# Mutating a minibinder against a viral peptidyl-tRNA hydrolase

Our target is a viral peptidyl-tRNA hydrolase, with this sequence: MGERTLPERTGTTKEELERMASQIKSNPEEIIGKAYILLRKDLEMPEGKLAAQAGHAMDLLWDYMRTDASDEEIEEFDKWHDSGRRKIILRLKDESDMIKINNKLIEEGFKPHLIYDYGINFFDGLTFTGLVLLSTKEVKTLKRVRVY

We start from this 93-residue minibinder: DLVRAVREYLLSQPGARRYGNQIQMSISPPGEPDPPFQLFIRVRKNSLSGNARVIVNVYDKRKERSRIYLLDVSSREEAERRFQEIVAEVRSQ

Predicted complex (target, then binder):
């Protein structure tokens, strides 16, 4: 019968914990940027489906960064990602509002991503449910868009 | 690669521009001074088949409604043919 030994575990001392806590308090990581997730309210998505759209939005951002993003866009993404990955969920009234907001964001110089859902379970087919935009800069188009 | 070839074709269309993962263009029926149709196009790989998946949202500004086409094409030539069919349909309205 083989001898079994547990890995050695060293407890963190009170001094180490206090030092770590002090570093956290005195390390004011600025929150840099936001991921703006804009979702159509008119679709009346149930809570679980709505949450899934935020997941889709993050999938789109990561895929873009891995495939098509410029070095400048990747640097912006890294600053946001490493400073807290702040997200805000805003509402779009309907499809017309989504298209209008998308076009205004582009005119302001941003590159929003269209969020789509194949509509397997809830929607009747392929549906564009919203937009996602990452920005470390002020987004004037979105200043008056309501929280979802 | 097929996705790149299809994307290049779409970007070669008159007035096509790329914004992130969107390709946009406007289409006017003949004699229309203000294009009533705006297309929002997305191309991705279908990793299960190797095909290119092309989502074309045709937004009618006057009706404030879209018609959405899903193309799953195995060649650039197929994408060209099916996209031009959509364009012709839109221009006939």
């Amino acid at each position: 019968m083989g001898e079994r030994t547990l890995p050695e575990r060293t407890g963190t001392t009170k001094e180490e914990l206090e030092r770590m806590a002090s570093q956290i308090k005195s390390n004011p990581e600025e929150i840099i940027g936001k991921a703006y997730i804009l979702l159509r309210k008119d679709l009346e998505m149930p809570e679980g489906k709505l949450a899934a759209q935020a997941g889709h939005a993050m999938d789109l951002l990561w895929d873009y960064m891995r495939t098509d993003a410029s070095d400048e866009e990747i640097e912006e993404f890294d600053k946001w990602h490493d400073s807290g990955r702040r997200k805000i969920i805003l509402r779009l009234k309907d499809e017309s509002d989504m298209i209008k907001i998308n076009n205004k964001l582009i005119e302001e110089g941003f590159k929003p991503h269209l969020i789509y859902d194949y509509g397997i379970n809830f929607f009747d087919g392929l549906t564009f449910t919203g937009l996602v935009l990452l920005s470390t800069k002020e987004v004037k188009t979105l200043k008056r868009v309501r929280v979802y | 690669d097929l996705v790149r070839a299809v994307r290049e074709y779409l970007l070669s269309q008159p007035g096509a521009r790329r914004y992130g993962n969107q390709i946009q263009m406007s289409i006017s029926p003949p004699g229309e001074p203000d294009p009533p149709f705006q297309l929002f196009i997305r191309v991705r790989k279908n990793s299960l088949s190797g095909n290119a998946r092309v989502i074309v949202n045709v937004y009618d500004k006057r009706k404030e409604r879209s018609r959405i086409y899903l193309l799953d094409v195995s060649s650039r030539e197929e994408a060209e043919r099916r996209f031009q069919e959509i364009v012709a349909e839109v221009r006939s309205q």

Let's look at the site. One target helix presents E95, S96, I99, N102, N103 and I106. Beside it, strands and loops carry P112, H113, L114, Y116, Y118, L126 and F128, while Y64 and D68 belong to another helical stretch. The binder faces this surface mainly with its strands.

Every structure and binding outcome here is a computer prediction, not a measurement. We compare each candidate with the reference, meaning the best design so far.

## I to V at position 55

When I to V is applied at position 55, contact with the target should weaken sharply. The isoleucine, on the binder's fourth strand, nestles against the target's Y116, L126 and F128. With valine, no reliable bound arrangement emerges. Valine is only one carbon smaller, so we infer that this hydrophobic patch needs close filling. We keep the isoleucine.

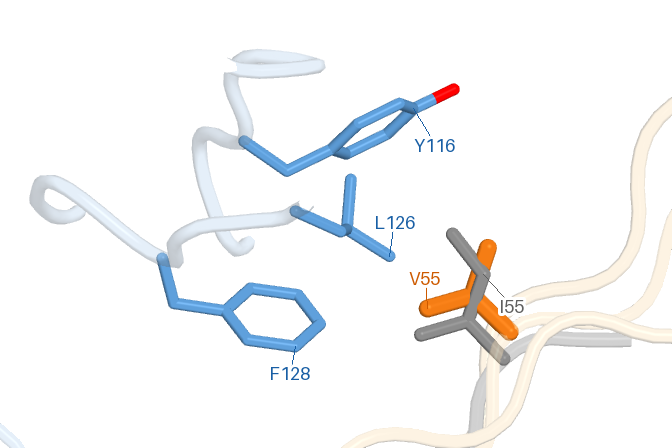
I to V at position 55 near Y116, L126 and F128, with the old side chain gray, the new one orange and target residues blue. In every panel, a dashed line is a polar contact in that particular model; the description keeps to bonds found in a majority of the models.

## R to A at position 42

The R to A mutation at position 42 is predicted to boost affinity. This third-strand arginine lies against the target's L60 and Y116 and hydrogen-bonds to the backbone of L114. Alanine touches only Y116, but the binder's N21 gains backbone hydrogen bonds with the target's H113 and L114. Removing a long, charged side chain plausibly lets that loop settle closer. This candidate becomes the reference.

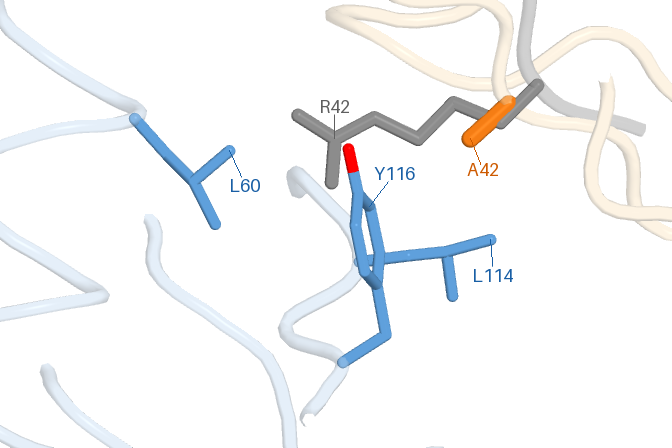
R to A at position 42, with the target's L60, L114 and Y116.

## N to D at position 21, F to K at position 40

Once we consider N to D at position 21 with F to K at position 40, binding is expected to fall far below the reference. The binder's N21 bonds to the target's H113 and L114, and its F40 covers the target's I99. The candidate has no trustworthy placement on the target. Either new charge could be costly to bury, but we cannot separate their effects. Neither is kept.

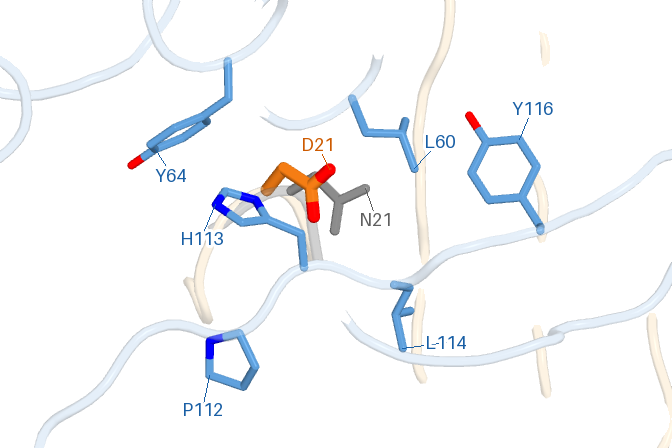
N to D at position 21, overlaid on the earlier design's pose, near the target's P112, H113 and L114.

## Y to W at position 59

After Y to W at position 59, the binder should hold on about as tightly as the reference does. The fourth-strand tyrosine rests on the target's I99, and tryptophan extends that contact to E95 and S96. There seems to be room for a larger ring, but no clear reward. Tyrosine stays.

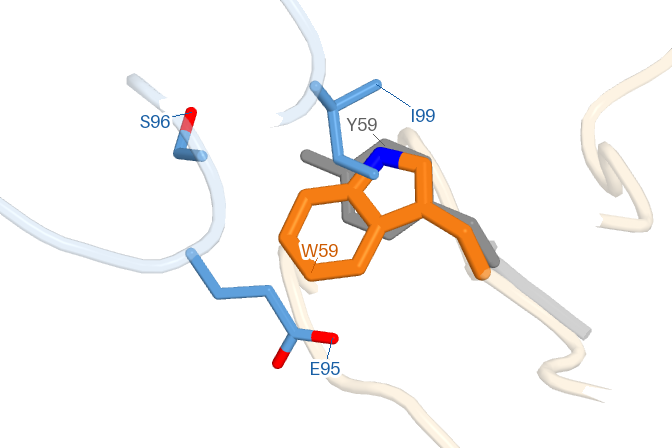
Y to W at position 59, with the target's E95, S96 and I99.

## N to V at position 57

Following N to V at position 57, the complex is predicted to be less stable. Both side chains reach from the fourth strand to the target's F128, so the contacts do not explain the loss. Valine's short, branched shape may fit poorly here. We leave the reference alone.

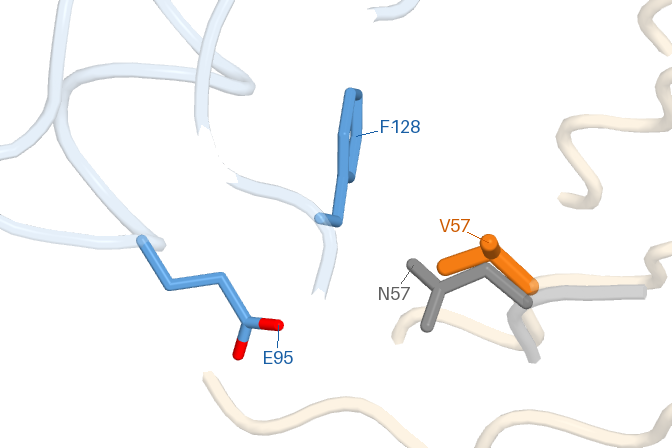
N to V at position 57, with the target's E95 and F128.

## R to Q at position 7

When R to Q is applied at position 7, binding should persist essentially unchanged. This arginine, on the binder's first helix, forms a salt bridge with the target's D68, while glutamine makes no lasting contact. The binder's R18 also pairs with that aspartate, which may make the bridge dispensable. With nothing gained, we retain R7.

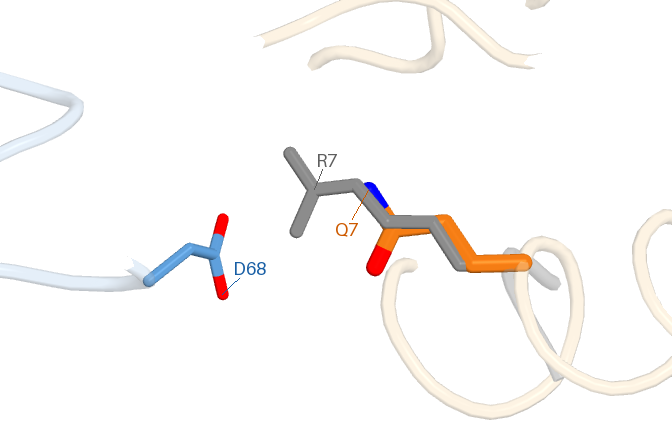
R to Q at position 7, with the target's D68.

## Q to L at position 24, Q to H at position 38

Together, Q to L at position 24 and Q to H at position 38 are predicted to compromise affinity severely. The binder's Q24, on the second strand, brushes the target's N102, N103 and I106, and its Q38, on the third, brushes N103. Leucine still grazes N102 and I106, while histidine loses steady contact. Such light contacts hardly explain the drop, though the target's asparagines may prefer amide neighbors. We drop the pair.

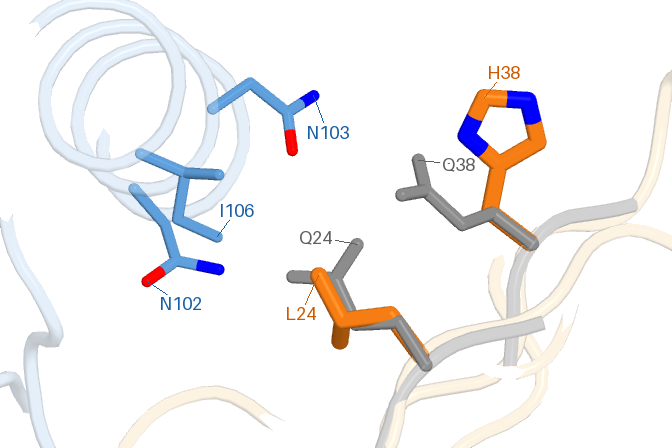
Q to L at position 24 and Q to H at position 38, with the target's N102, N103 and I106.

## E to T at position 64

With E to T at position 64, binding is expected to decrease relative to the reference. The binder's fifth-strand glutamate only skims the target's S96, and threonine has no consistent contact. That small change leaves the cause unclear. Glutamate stays.

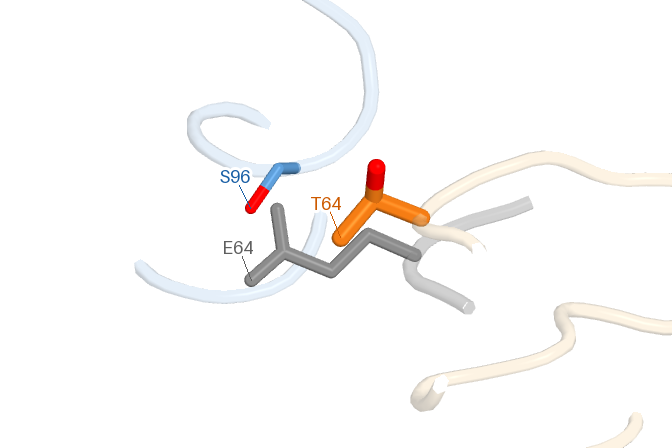
E to T at binder position 64, with the target's S96.

## Q to S at position 22, R to K at position 44

After Q to S at position 22 and R to K at position 44, the binder should grip more tightly than the reference does. On the second strand, serine gives up glutamine's hydrogen bonds to the target's N102 and P112 backbone but still touches L114. On the third, lysine lies against the target's Y116, as arginine does.

Meanwhile, the binder's Q24 takes up bonding to N102, its F40 reaches L114, and its Y59 reaches E95. These adjustments may outweigh the lost bonds, though we cannot credit either mutation alone. Both enter the reference.

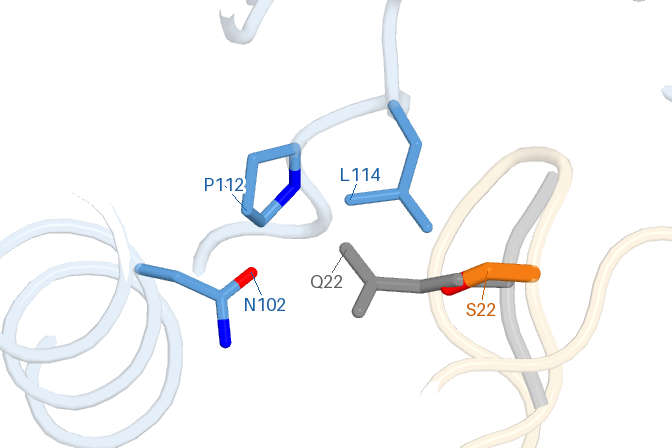
Q to S at position 22, with the target's N102, P112 and L114.

## R to D at position 53

Following R to D at position 53, the modelled complex is more stable. The fourth-strand arginine both leans on and hydrogen-bonds to the target's Y118. Aspartate keeps just the hydrogen bond. Perhaps a short side chain makes that bond with less loss of freedom. We carry D53 forward.

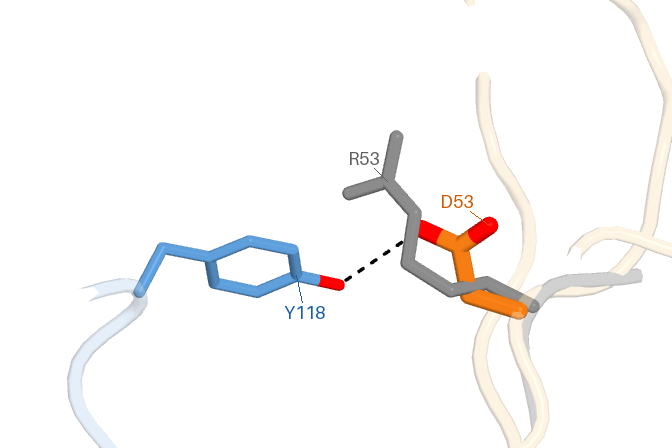
R to D at position 53, with the target's Y118.

## R to Q at position 18

When R to Q is applied at position 18, binding should remain about the same. The first-strand arginine touches the target's D68 and forms a salt bridge with it. Glutamine loses that contact, and a hydrogen bond from the binder's Y59 to the target's S96 also disappears. Again, an individual bridge to this aspartate seems to matter little. The reference stands.

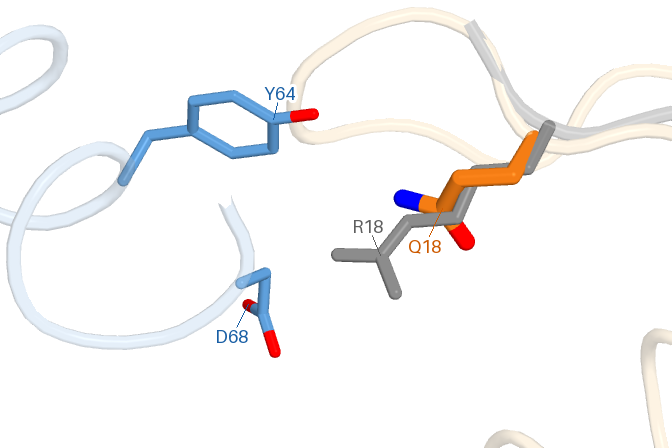
R to Q at position 18, with the target's Y64 and D68.

## F to H at position 40

The F to H mutation at position 40 greatly reduces predicted affinity. Both rings sit against the target's I99 and L114, so the partners are unchanged. The likely difference is chemical: histidine is smaller and more polar, and those aliphatic side chains offer its nitrogens no hydrogen bonds. We keep phenylalanine.

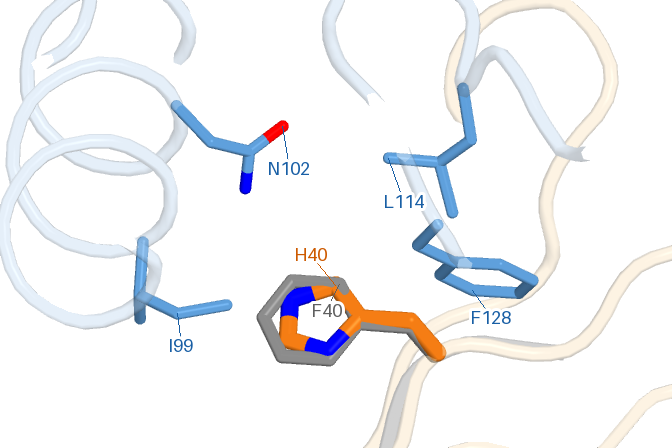
F to H at position 40, with the target's I99, N102, L114 and F128.

## Y to S at position 59

Once we consider Y to S at position 59, expected binding drops far below the reference. Tyrosine here lies across the target's E95 and I99 and hydrogen-bonds to S96, whereas serine scarcely reaches I99. Since tryptophan is tolerated, a large ring covering this helix is probably what counts. Y59 remains.

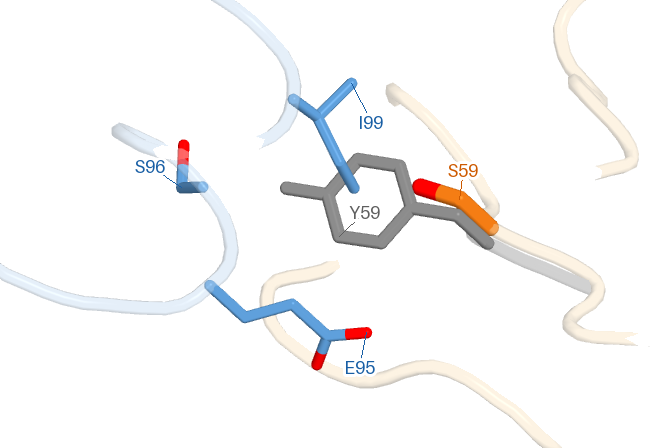
Y to S at position 59, with the target's E95, S96 and I99.

## D to V at position 53

After D to V at position 53, the binder should hold on far more loosely than the reference does. No dependable bound structure emerges. Aspartate and arginine can each hydrogen-bond to the target's Y118, and valine's side chain cannot, which suggests a need for a polar partner here. We stay with aspartate.

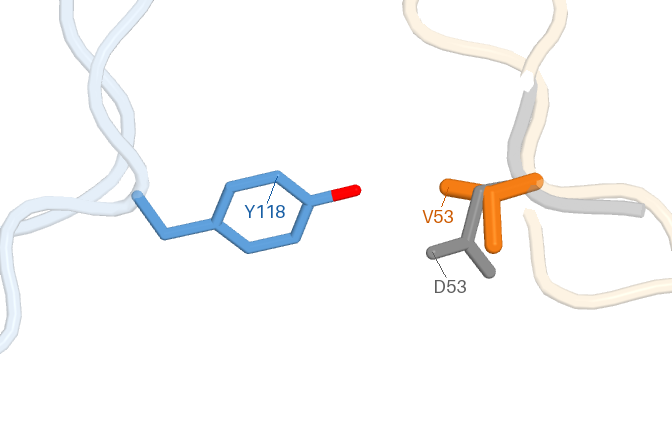
D to V at position 53, overlaid on the earlier design's pose, with the target's Y118.

## S to Q at position 22, A to V at 42, N to L at 57, I to K at 68

Following S to Q at position 22, A to V at 42, N to L at 57 and I to K at 68, the complex is predicted to be more stable. Glutamine restores the hydrogen bonds to the target's N102 and P112 backbone. Valine touches the target's L114 as well as Y116, and leucine maintains contact with F128.

On the binder's fifth strand, lysine preserves isoleucine's contacts with the target's L126 and F128 and adds a salt bridge to E95. Its hydrocarbon stem and charged tip plausibly suit this mixed surface. The binder loses contacts too: Y19 with the target's K111, Q24 with N102, and F40 with L114. The gain belongs to the whole set, which becomes the reference.

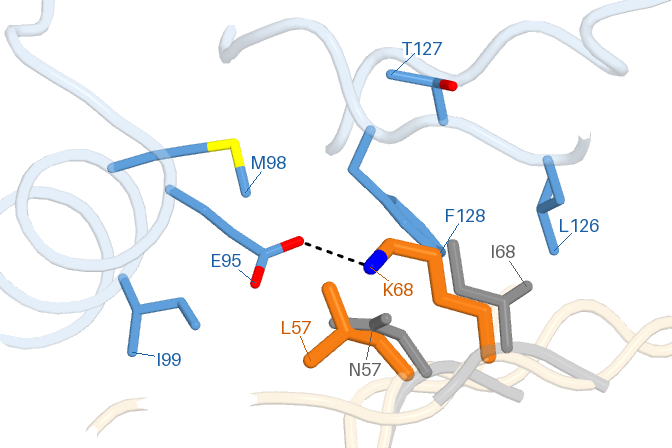
I to K at binder position 68 and N to L at position 57, near the target's E95, L126 and F128.

## Q to L at position 22

When Q to L is applied at position 22, contact with the target should weaken greatly. Leucine still touches the target's L114 but cannot bond to N102 or the P112 backbone, and the binder's V42 loses contact with L114. Serine also lacks those bonds in an earlier, improved candidate, so their loss may not be the whole story. Leucine may additionally shield these polar groups from water. Glutamine stays.

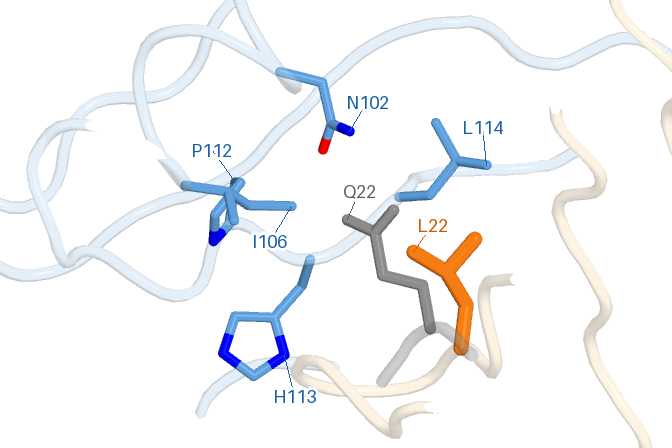
Q to L at position 22, near the target's N102, P112 and L114.

## V to W at position 42, I to V at 55, L to Y at 57, Y to H at 59

Combining V to W at position 42, I to V at 55, L to Y at 57 and Y to H at 59 severely compromises predicted affinity. Tryptophan adds contact with the target's F128, and the new tyrosine reaches I99 and hydrogen-bonds to E95. However, V55 loses the target's Y116 and Y118, and H59 loses the bond to S96. The binder's K68 trades its E95 salt bridge for a bond to the target's L126 backbone.

Valine at 55 is a suspect, given its earlier result alone, but crowding by the new rings could contribute. We keep none of these.

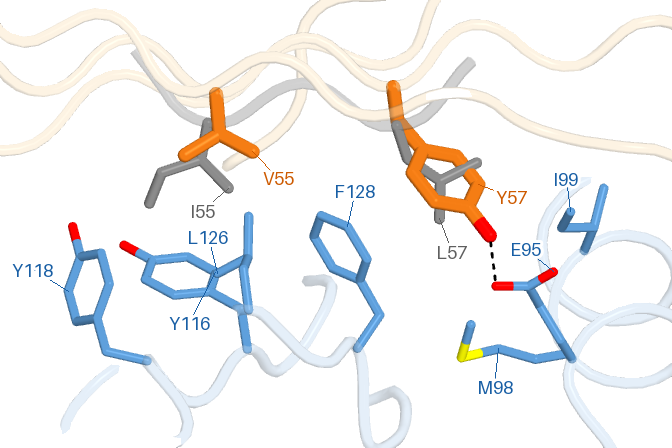
I to V at position 55 and L to Y at position 57, near the target's E95, I99, Y116, Y118, L126 and F128.

## G to R at position 20, Q to N at 22, Q to E at 38, K to E at 44

With G to R at position 20, Q to N at 22, Q to E at 38 and K to E at 44, binding is expected to fall steeply relative to the reference. The binder's loop glycine only grazes the target's Y64, K111, P112 and H113. Arginine presses against them and forms a salt bridge with E73. The binder's E38 keeps the bond to the target's N103, and its E44 adds one to Y116.

But the shorter N22 misses the bonds to the target's N102 and P112, and the binder's N21 loses its backbone bond to H113. The loop may be displaced, though no mutation is isolated. The reference is unchanged.

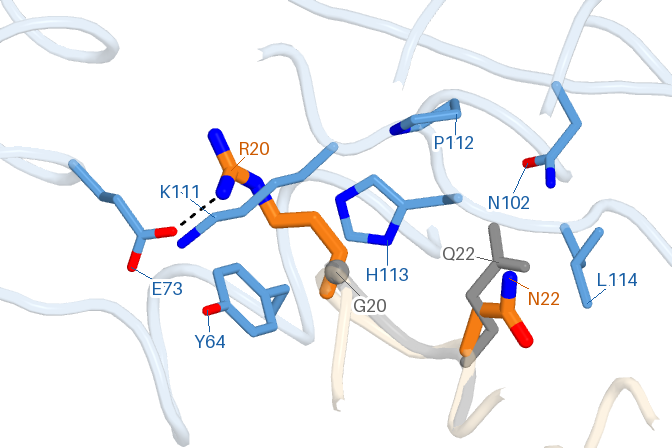
G to R at position 20 and Q to N at position 22, near the target's Y64, E73, N102, K111, P112 and H113.

## The resulting design

The best design overall has this sequence: DLVRAVREYLLSQPGARRYGNQIQMSISPPGEPDPPFQLFIVVKKNSLSGNADVIVLVYDKRKERSRKYLLDVSSREEAERRFQEIVAEVRSQ

It differs from the start by R to V at position 42, R to K at 44, R to D at 53, N to L at 57 and I to K at 68. It is predicted to bind far better, with a confidently modelled interface.

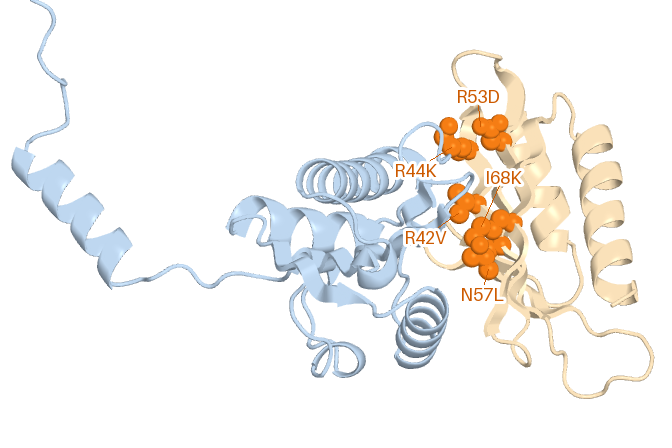
The final complex, with the target pale blue, the binder pale orange and side chains that differ from the start as orange spheres.

## What this target wants

The predictions favor close hydrophobic packing: isoleucine at binder position 55 against the target's Y116, L126 and F128, phenylalanine at 40 over I99, and a large aromatic at 59. They prefer a small nonpolar residue to arginine at 42. Leucine at 57 and lysine at 44 and 68 belong to improved combinations, although their individual contributions are unknown.

Around that core, they favor polar partners: aspartate at binder position 53 for the target's Y118, glutamine at 22 for N102 and P112, and an N21 loop bonded to the backbone of H113 and L114. Either binder arginine facing the target's D68 appears individually expendable.

They argue against shrinking binder positions 55 or 59, making 40 polar, or using leucine at 22, valine at 53 or 57, or threonine at 64. Replacing the glutamines at 24 and 38 together also fares badly. Throughout, the predictions favor a side chain that matches its neighbors in shape and chemistry over one that simply touches more of the target.